The target is a NIPSNAP domain-containing protein from a Chloroflexota bacterium.

Target sequence: MIAQLRVYTINLGQMDAWLKIFHAEAMPLIRKHGMDVDGMWTDLPRERFIWFRTYQDEADMERRDAAFYGDPEWLELMDRIRAHEAHREITIVRQVSILS

Starting minibinder sequence: HEEETEEERERRRRRRIKREDLEEFKQALRFAKRLYEEAKEEEKNGENGEETEEMLKELEQIMKNFRKAIRKLEEELAEDEN

Modelled complex:
Amino acid sequence: MIAQLRVYTINLGQMDAWLKIFHAEAMPLIRKHGMDVDGMWTDLPRERFIWFRTYQDEADMERRDAAFYGDPEWLELMDRIRAHEAHREITIVRQVSILS
Amino acid sequence: HEEETEEERERRRRRRIKREDLEEFKQALRFAKRLYEEAKEEEKNGENGEETEEMLKELEQIMKNFRKAIRKLEEELAEDEN
């Protein structure tokens, strides 16, 4: 299993608005494309939003991302989502098995 | 550095977000190209069905949309630098 660790720096004072739009509009669209949202956090100062977008493997990520970014519904939503963000950091990560 | 105006700060934010979006669309285009080539190979090897043909049409439209989005973002970023 792999994931994108996504760390978004949210504009000052916009975290509550961000959480609302992410939950109401972004999450349903992400799940429409078969991707999981596996945990959501803020840092303690509530300046960053941290979440994982999970996939079975790299081929699954390629398929799901192509479909998601090509969805007209995302293209129509994108500007409203991005209006809350200062920047994003994305790291592709692999699950580590403790018992292996 | 010295203090930025609010307008300068917002312009820098928008430019950074556009650069990040540009990179995501470029990566999505690379993914779509790989999927397209795999589907073309299946078609060439005699895979039957309207399903493969329909998938190729959808991928062609998706790639066209990605190229358009990429050009738009590149143009906007070039304008912002001038």

Every structure and every change in binding described here is predicted by computation, and none has been measured.

## Candidate 1

What does R16D, in the binder's first helix, do to the starting design?

The calculation strongly disfavors it, so the starting design remains the incumbent, the best so far. Binder R16 rests against target H87, whereas with D16 the binder cannot be placed reliably. The replacement shortens the side chain and reverses its charge, and either change could be responsible.

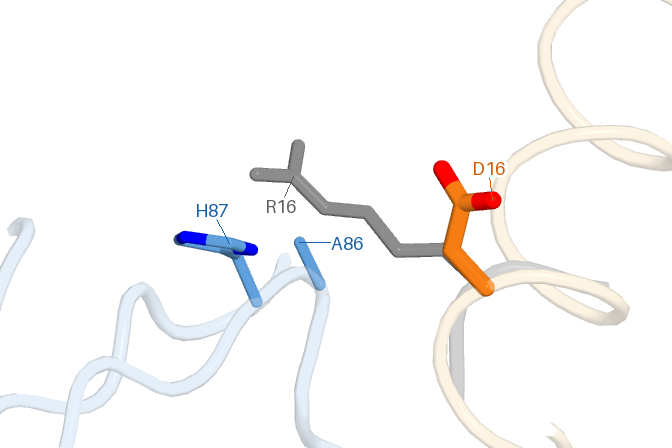
R16D beside target A86 and H87, with the old side chain in gray, the new one in orange and target residues in blue. Each close-up shows one of several predicted models, with close polar atoms joined by dashes; the text follows the consensus of the predictions, so the two can differ.

## Candidate 2

How does E20V+F25N, a pair in the first helix, compare with the incumbent?

It is strongly disfavored. Binder E20 lies against target H87 and R88 and hydrogen-bonds to the R88 backbone, while binder F25 meets target L75 and M78. The candidate has no dependable binding geometry. Valine's side chain cannot hydrogen-bond and asparagine is a poor match for a greasy patch, but their effects cannot be separated.

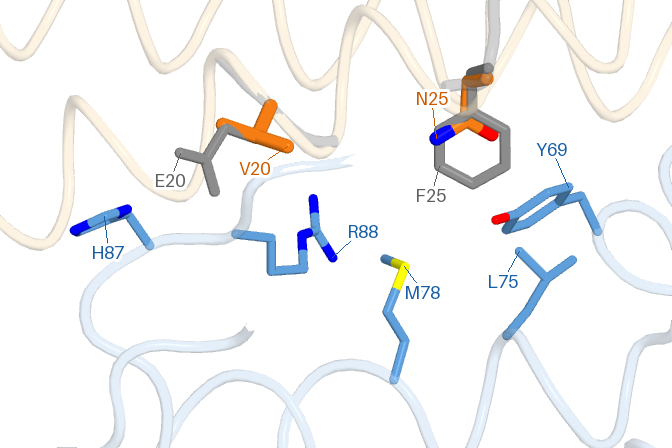
E20V+F25N overlaid on the incumbent's pose, with target Y69, L75, M78, H87 and R88.

## Candidate 3

What follows when R13F+R16E replaces two arginines of the first helix?

The pair is heavily disfavored. In the incumbent, R13 hydrogen-bonds to the backbone of target R82 and E85 and touches A86, and binder R16 leans on target H87. No convincing complex emerges afterward. Phenylalanine cannot donate those hydrogen bonds, and an acid at position 16 may again be a liability.

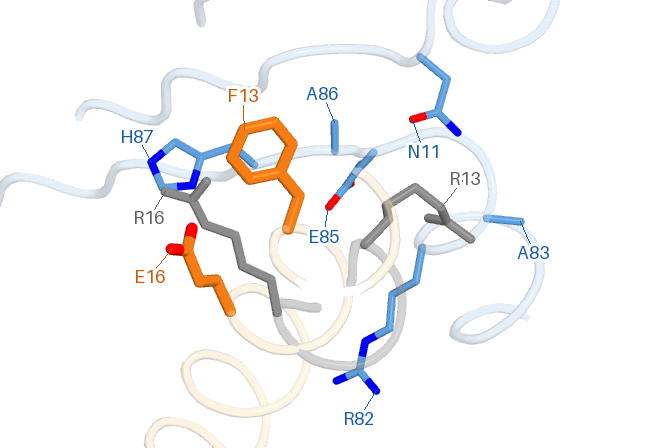
R13F+R16E near target N11, R82, A83, E85, A86 and H87.

## Candidate 4

Where does I17E+F31S, also in the first helix, leave the design?

It is disfavored by a wide margin. Binder I17 sits against target R82 and E85, and binder F31 against target E62 and D65, but the candidate's placement is uncertain. Even charged target residues offer carbon atoms for packing, so the loss of nonpolar bulk is a plausible cause.

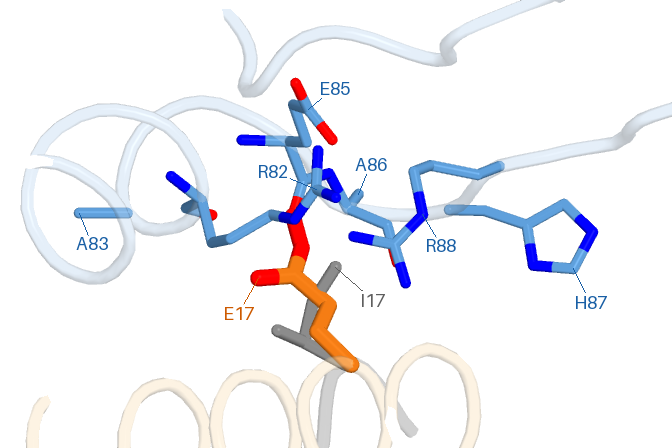
I17E with target R82, A83, E85, A86, H87 and R88.

## Candidate 5

How does the calculation judge R34Y, farther along the first helix?

It strongly disfavors the replacement. Binder R34 forms a salt bridge with target E62, and with Y34 no trustworthy arrangement is found. A neutral tyrosine cannot supply that ion pair, which suggests that positive charge matters here.

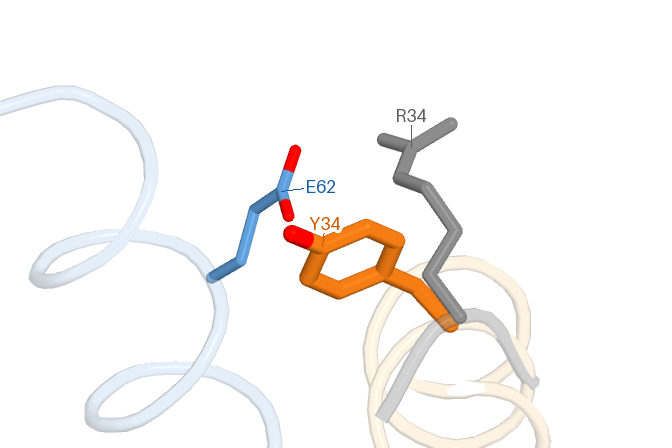
R34Y superimposed on the incumbent's pose, beside target E62.

## Candidate 6

What comes of F31L+F66Y, one replacement in each helix?

This candidate is sharply disfavored. Binder F31 contacts target E62 and D65, and binder F66 covers target A66, Y69 and G70. The new complex is too uncertain to read contacts from. Leucine gives up a flat ring and tyrosine adds a hydroxyl that may be hard to bury, though neither is tested alone.

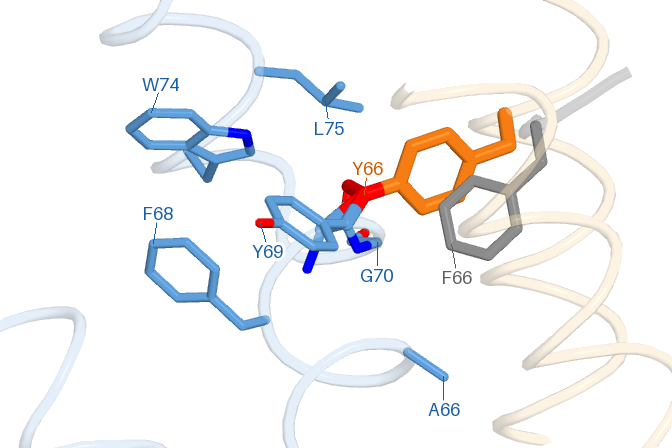
F66Y among target A66, F68, Y69, G70, W74 and L75.

## Candidate 7

How does E20D+R34K fare, with both charges in the first helix preserved?

The calculation favors it, and both replacements enter the incumbent. Binder D20 keeps the hydrogen bond to the backbone of target R88 but gives up E20's packing against H87 and R88. Binder K34 retains the salt bridge to target E62 and also nestles against it. Elsewhere, binder D21 stops packing against target R82. The closer fit at E62 may help, but the gain belongs to the pair.

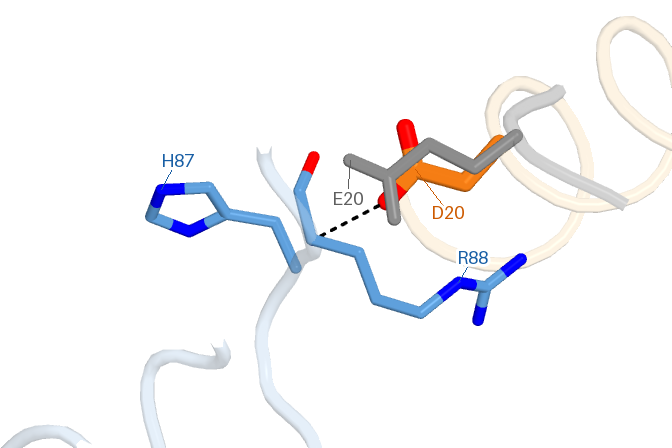
E20D next to target H87 and R88.

## Candidate 8

What is the effect of R13S+D20Y in the first helix of this new incumbent?

The combination is strongly disfavored. In the incumbent, R13 touches target N11 and A86, and binder D20 hydrogen-bonds to the backbone of target R88. The candidate settles into no reliable position. Serine may be too short to reach, or tyrosine too bulky beside the target strand.

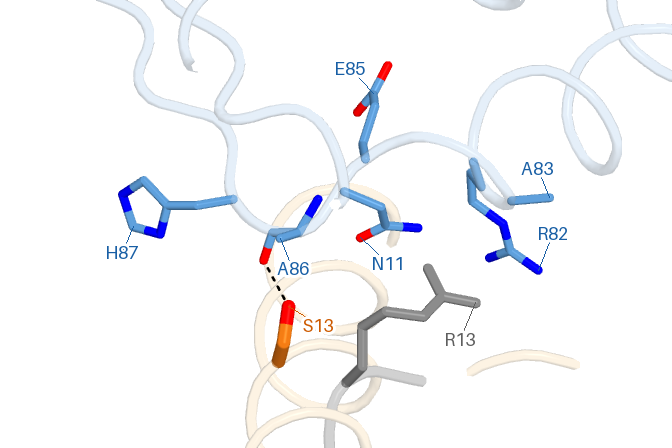
R13S with target N11, R82, A83, E85, A86 and H87.

## Candidate 9

What happens with F66I, in the second helix?

It is strongly favored and is carried forward. Binder I66 lies against target Y69 and G70, just as F66 does. The new contacts appear elsewhere: binder D21 packs against target R82 again, binder F25 reaches target Y69, and binder I62 meets target A66. A reasonable inference is that the smaller hydrophobic side chain lets both helices seat more closely.

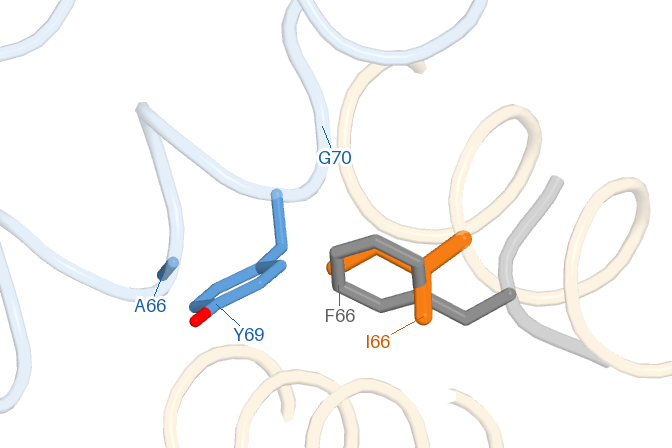
F66I beside target A66, Y69 and G70.

## Candidate 10

Does D20N+E24D, in the first helix, change the prediction?

It is essentially a tie, and the incumbent stays. Binder position 20 only grazes the target before and after. Binder D24 keeps E24's hydrogen bond and packing with target Y69 and its salt bridges to R82 and R88, but no longer reaches R6 or I90. Meanwhile, binder R13 gains hydrogen bonds to the backbone of target R82 and E85, and binder R16 trades target H87 for a hydrogen bond to the A86 backbone. These gains may offset the losses.

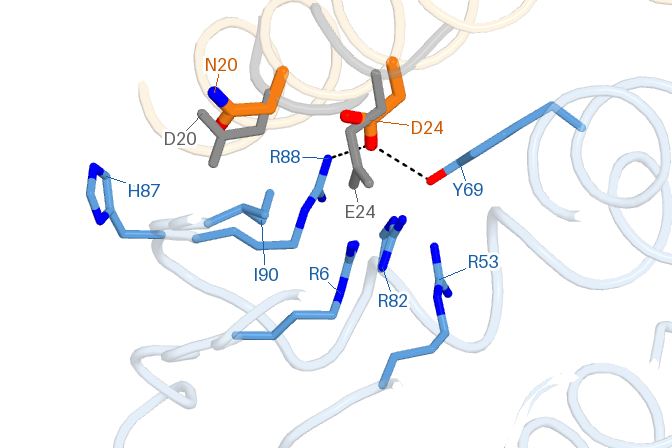
D20N+E24D with target R6, R53, Y69, R82, H87, R88 and I90.

## Candidate 11

What does F31V+A69V do by putting a valine in each helix?

The calculation disfavors it. Binder V31 keeps contact with target E62 but loses D65, while binder V69 presses on target L75, which alanine only brushes. Binder E24 also loses target R6 and I90, and binder R16 leaves target H87, although binder R13 and R16 gain backbone hydrogen bonds. Losing the ring at position 31 may be the cost, but the pair does not isolate it.

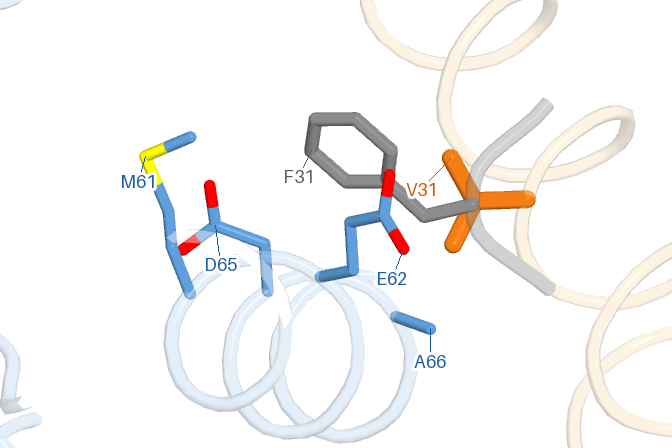
F31V near target M61, E62, D65 and A66.

## Candidate 12

How does H1S+D20T, at the binder's N-terminus and in its first helix, compare?

It is favored and becomes the incumbent. Position 1 has no lasting contact with the target in either form. Binder T20 rests on target R88, where D20 only skims H87 and R88. Binder R13 gains hydrogen bonds to the backbone of target R82 and E85, and binder R16 moves from target H87 to bond with the A86 backbone. Threonine's methyl group may suit the carbon stem of R88, though a contribution from S1 cannot be excluded.

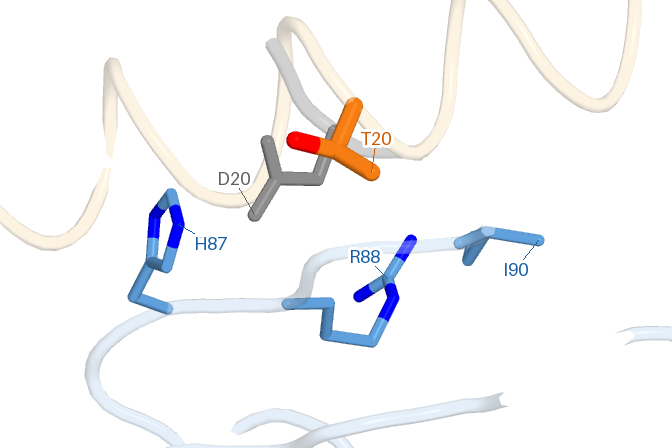
D20T beside target H87, R88 and I90.

## Candidate 13

What does the calculation make of A69I, in the second helix?

It is neither favored nor disfavored, so A69 stays. Binder I69 makes firm contact with target L75, which alanine scarcely reaches. An added hydrophobic contact need not improve predicted binding, and the contacts do not show why this one brings nothing.

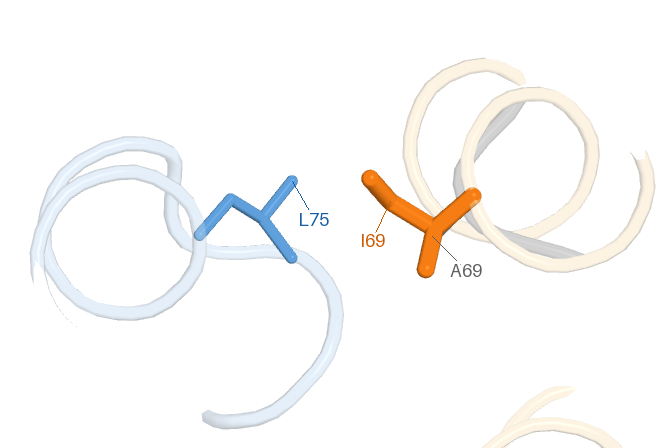
A69I next to target L75.

## Candidate 14

How does the design respond to E24V+A32F in the first helix?

The pair is heavily disfavored. Binder E24 forms salt bridges with target R6, R82 and R88, hydrogen-bonds to Y69, and lies against Y69 and I90. Binder A32 hardly meets target A66. The candidate yields no credible bound arrangement. Valine cannot replace glutamate's polar network, and phenylalanine may crowd a narrow gap.

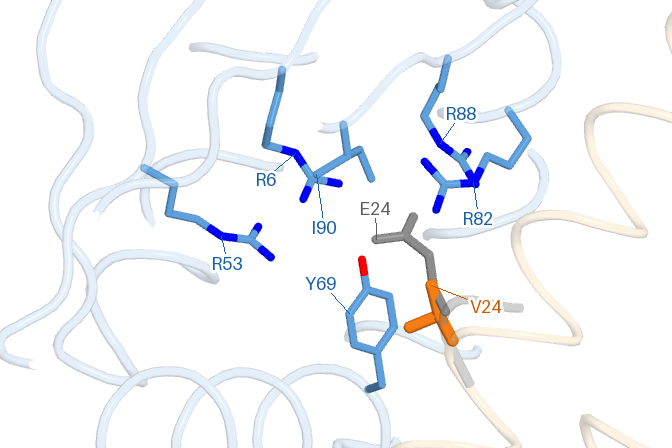
E24V among target R6, R53, Y69, R82, R88 and I90.

## Candidate 15

What results from D21M+I66H, which alters both helices?

The calculation strongly disfavors it. Binder D21 pairs with target R82 and R88, and binder I66 touches target Y69 and G70. In the candidate the binder shifts, leaving M21 on target A66 and Y69, and H66 on target I92. Binder R13 and R16 lose their hydrogen bonds to the target backbone. Removing an acidic anchor while making a hydrophobic contact polar probably undermines the original placement.

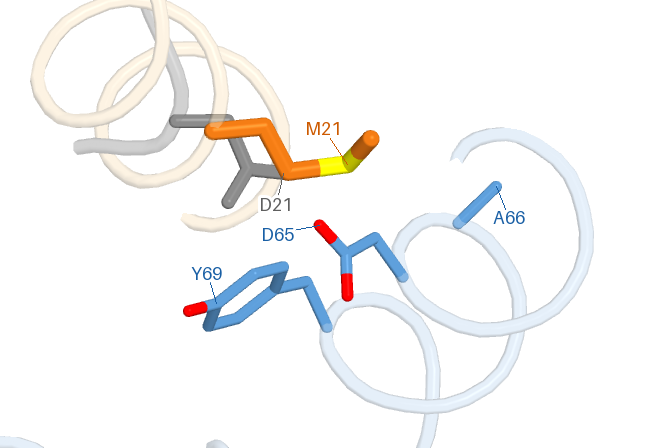
D21M with target D65, A66 and Y69, the old binder overlaid on the new pose.

## Candidate 16

Where does R13K+A32L, in the first helix, stand against the incumbent?

It is disfavored by a large margin. Binder K13 still touches target A86 but hydrogen-bonds to N11 instead of the R82 and E85 backbone. Binder L32 presses against target A66, which A32 only grazes. Binder R16, I17 and A28 gain packing, yet R16 loses its bond to target A86, E24 loses target I90, and F31 loses target D65. Lysine may be a poor substitute for arginine's forked hydrogen-bond donor, or leucine may wedge the helix out of place.

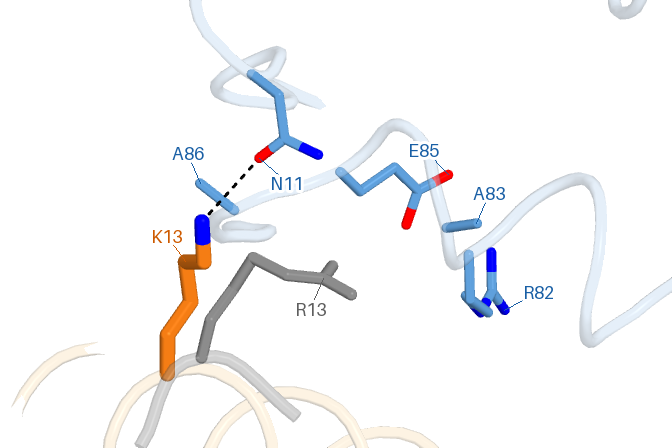
R13K near target N11, R82, A83, E85 and A86.

## Candidate 17

How does K72I, in the second helix, fare?

The calculation finds little difference, and the incumbent is kept. Binder K72 skims target D79, whereas I72 skims target L75, and binder F25 loses its contact with L75. Position 72 seems too peripheral for this replacement to matter much.

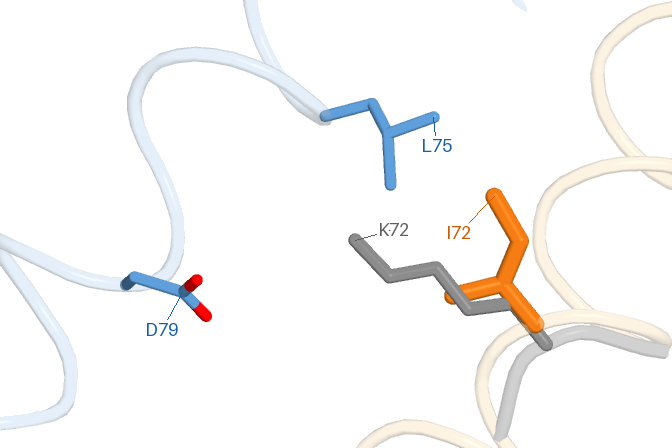
K72I beside target L75 and D79.

## The resulting design

The best design overall is candidate 12, which the calculation strongly favors over the start. It carries H1S+E20T+R34K+F66I, with position 20 reaching threonine by way of aspartate.

Final sequence: SEEETEEERERRRRRRIKRTDLEEFKQALRFAKKLYEEAKEEEKNGENGEETEEMLKELEQIMKNIRKAIRKLEEELAEDEN

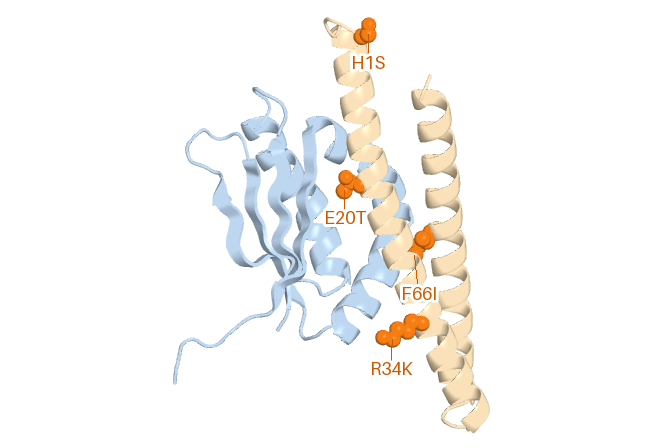
The whole final complex, with the target in pale blue, the binder in pale orange and side chains that differ from the start as orange spheres.

## What this target wants

The predictions favor a binder whose first helix carries most of the interface. Acids at binder positions 21 and 24 face target R82 and R88. Glutamate at 24 also reaches target R6, though aspartate is tolerated alongside D20N. Arginines at binder 13 and 16 bond to the target backbone, a compact threonine at 20 rests on target R88, and a positive residue at 34 pairs with target E62.

Nonpolar packing comes from binder I17, F25 and F31, supported from the second helix by I62 and I66. Isoleucine in place of phenylalanine at 66, against target Y69 and G70, is the clearest single gain in predicted binding. Extra hydrophobic surface at binder 69 or 72 brings no evident benefit.

The predictions argue most directly against aspartate at binder 16 and tyrosine at 34. On the less specific evidence of paired replacements, they also disfavor replacing R13, removing the acids at 21 or 24, making 17, 25 or 66 more polar, shrinking F31, and adding bulk at 32.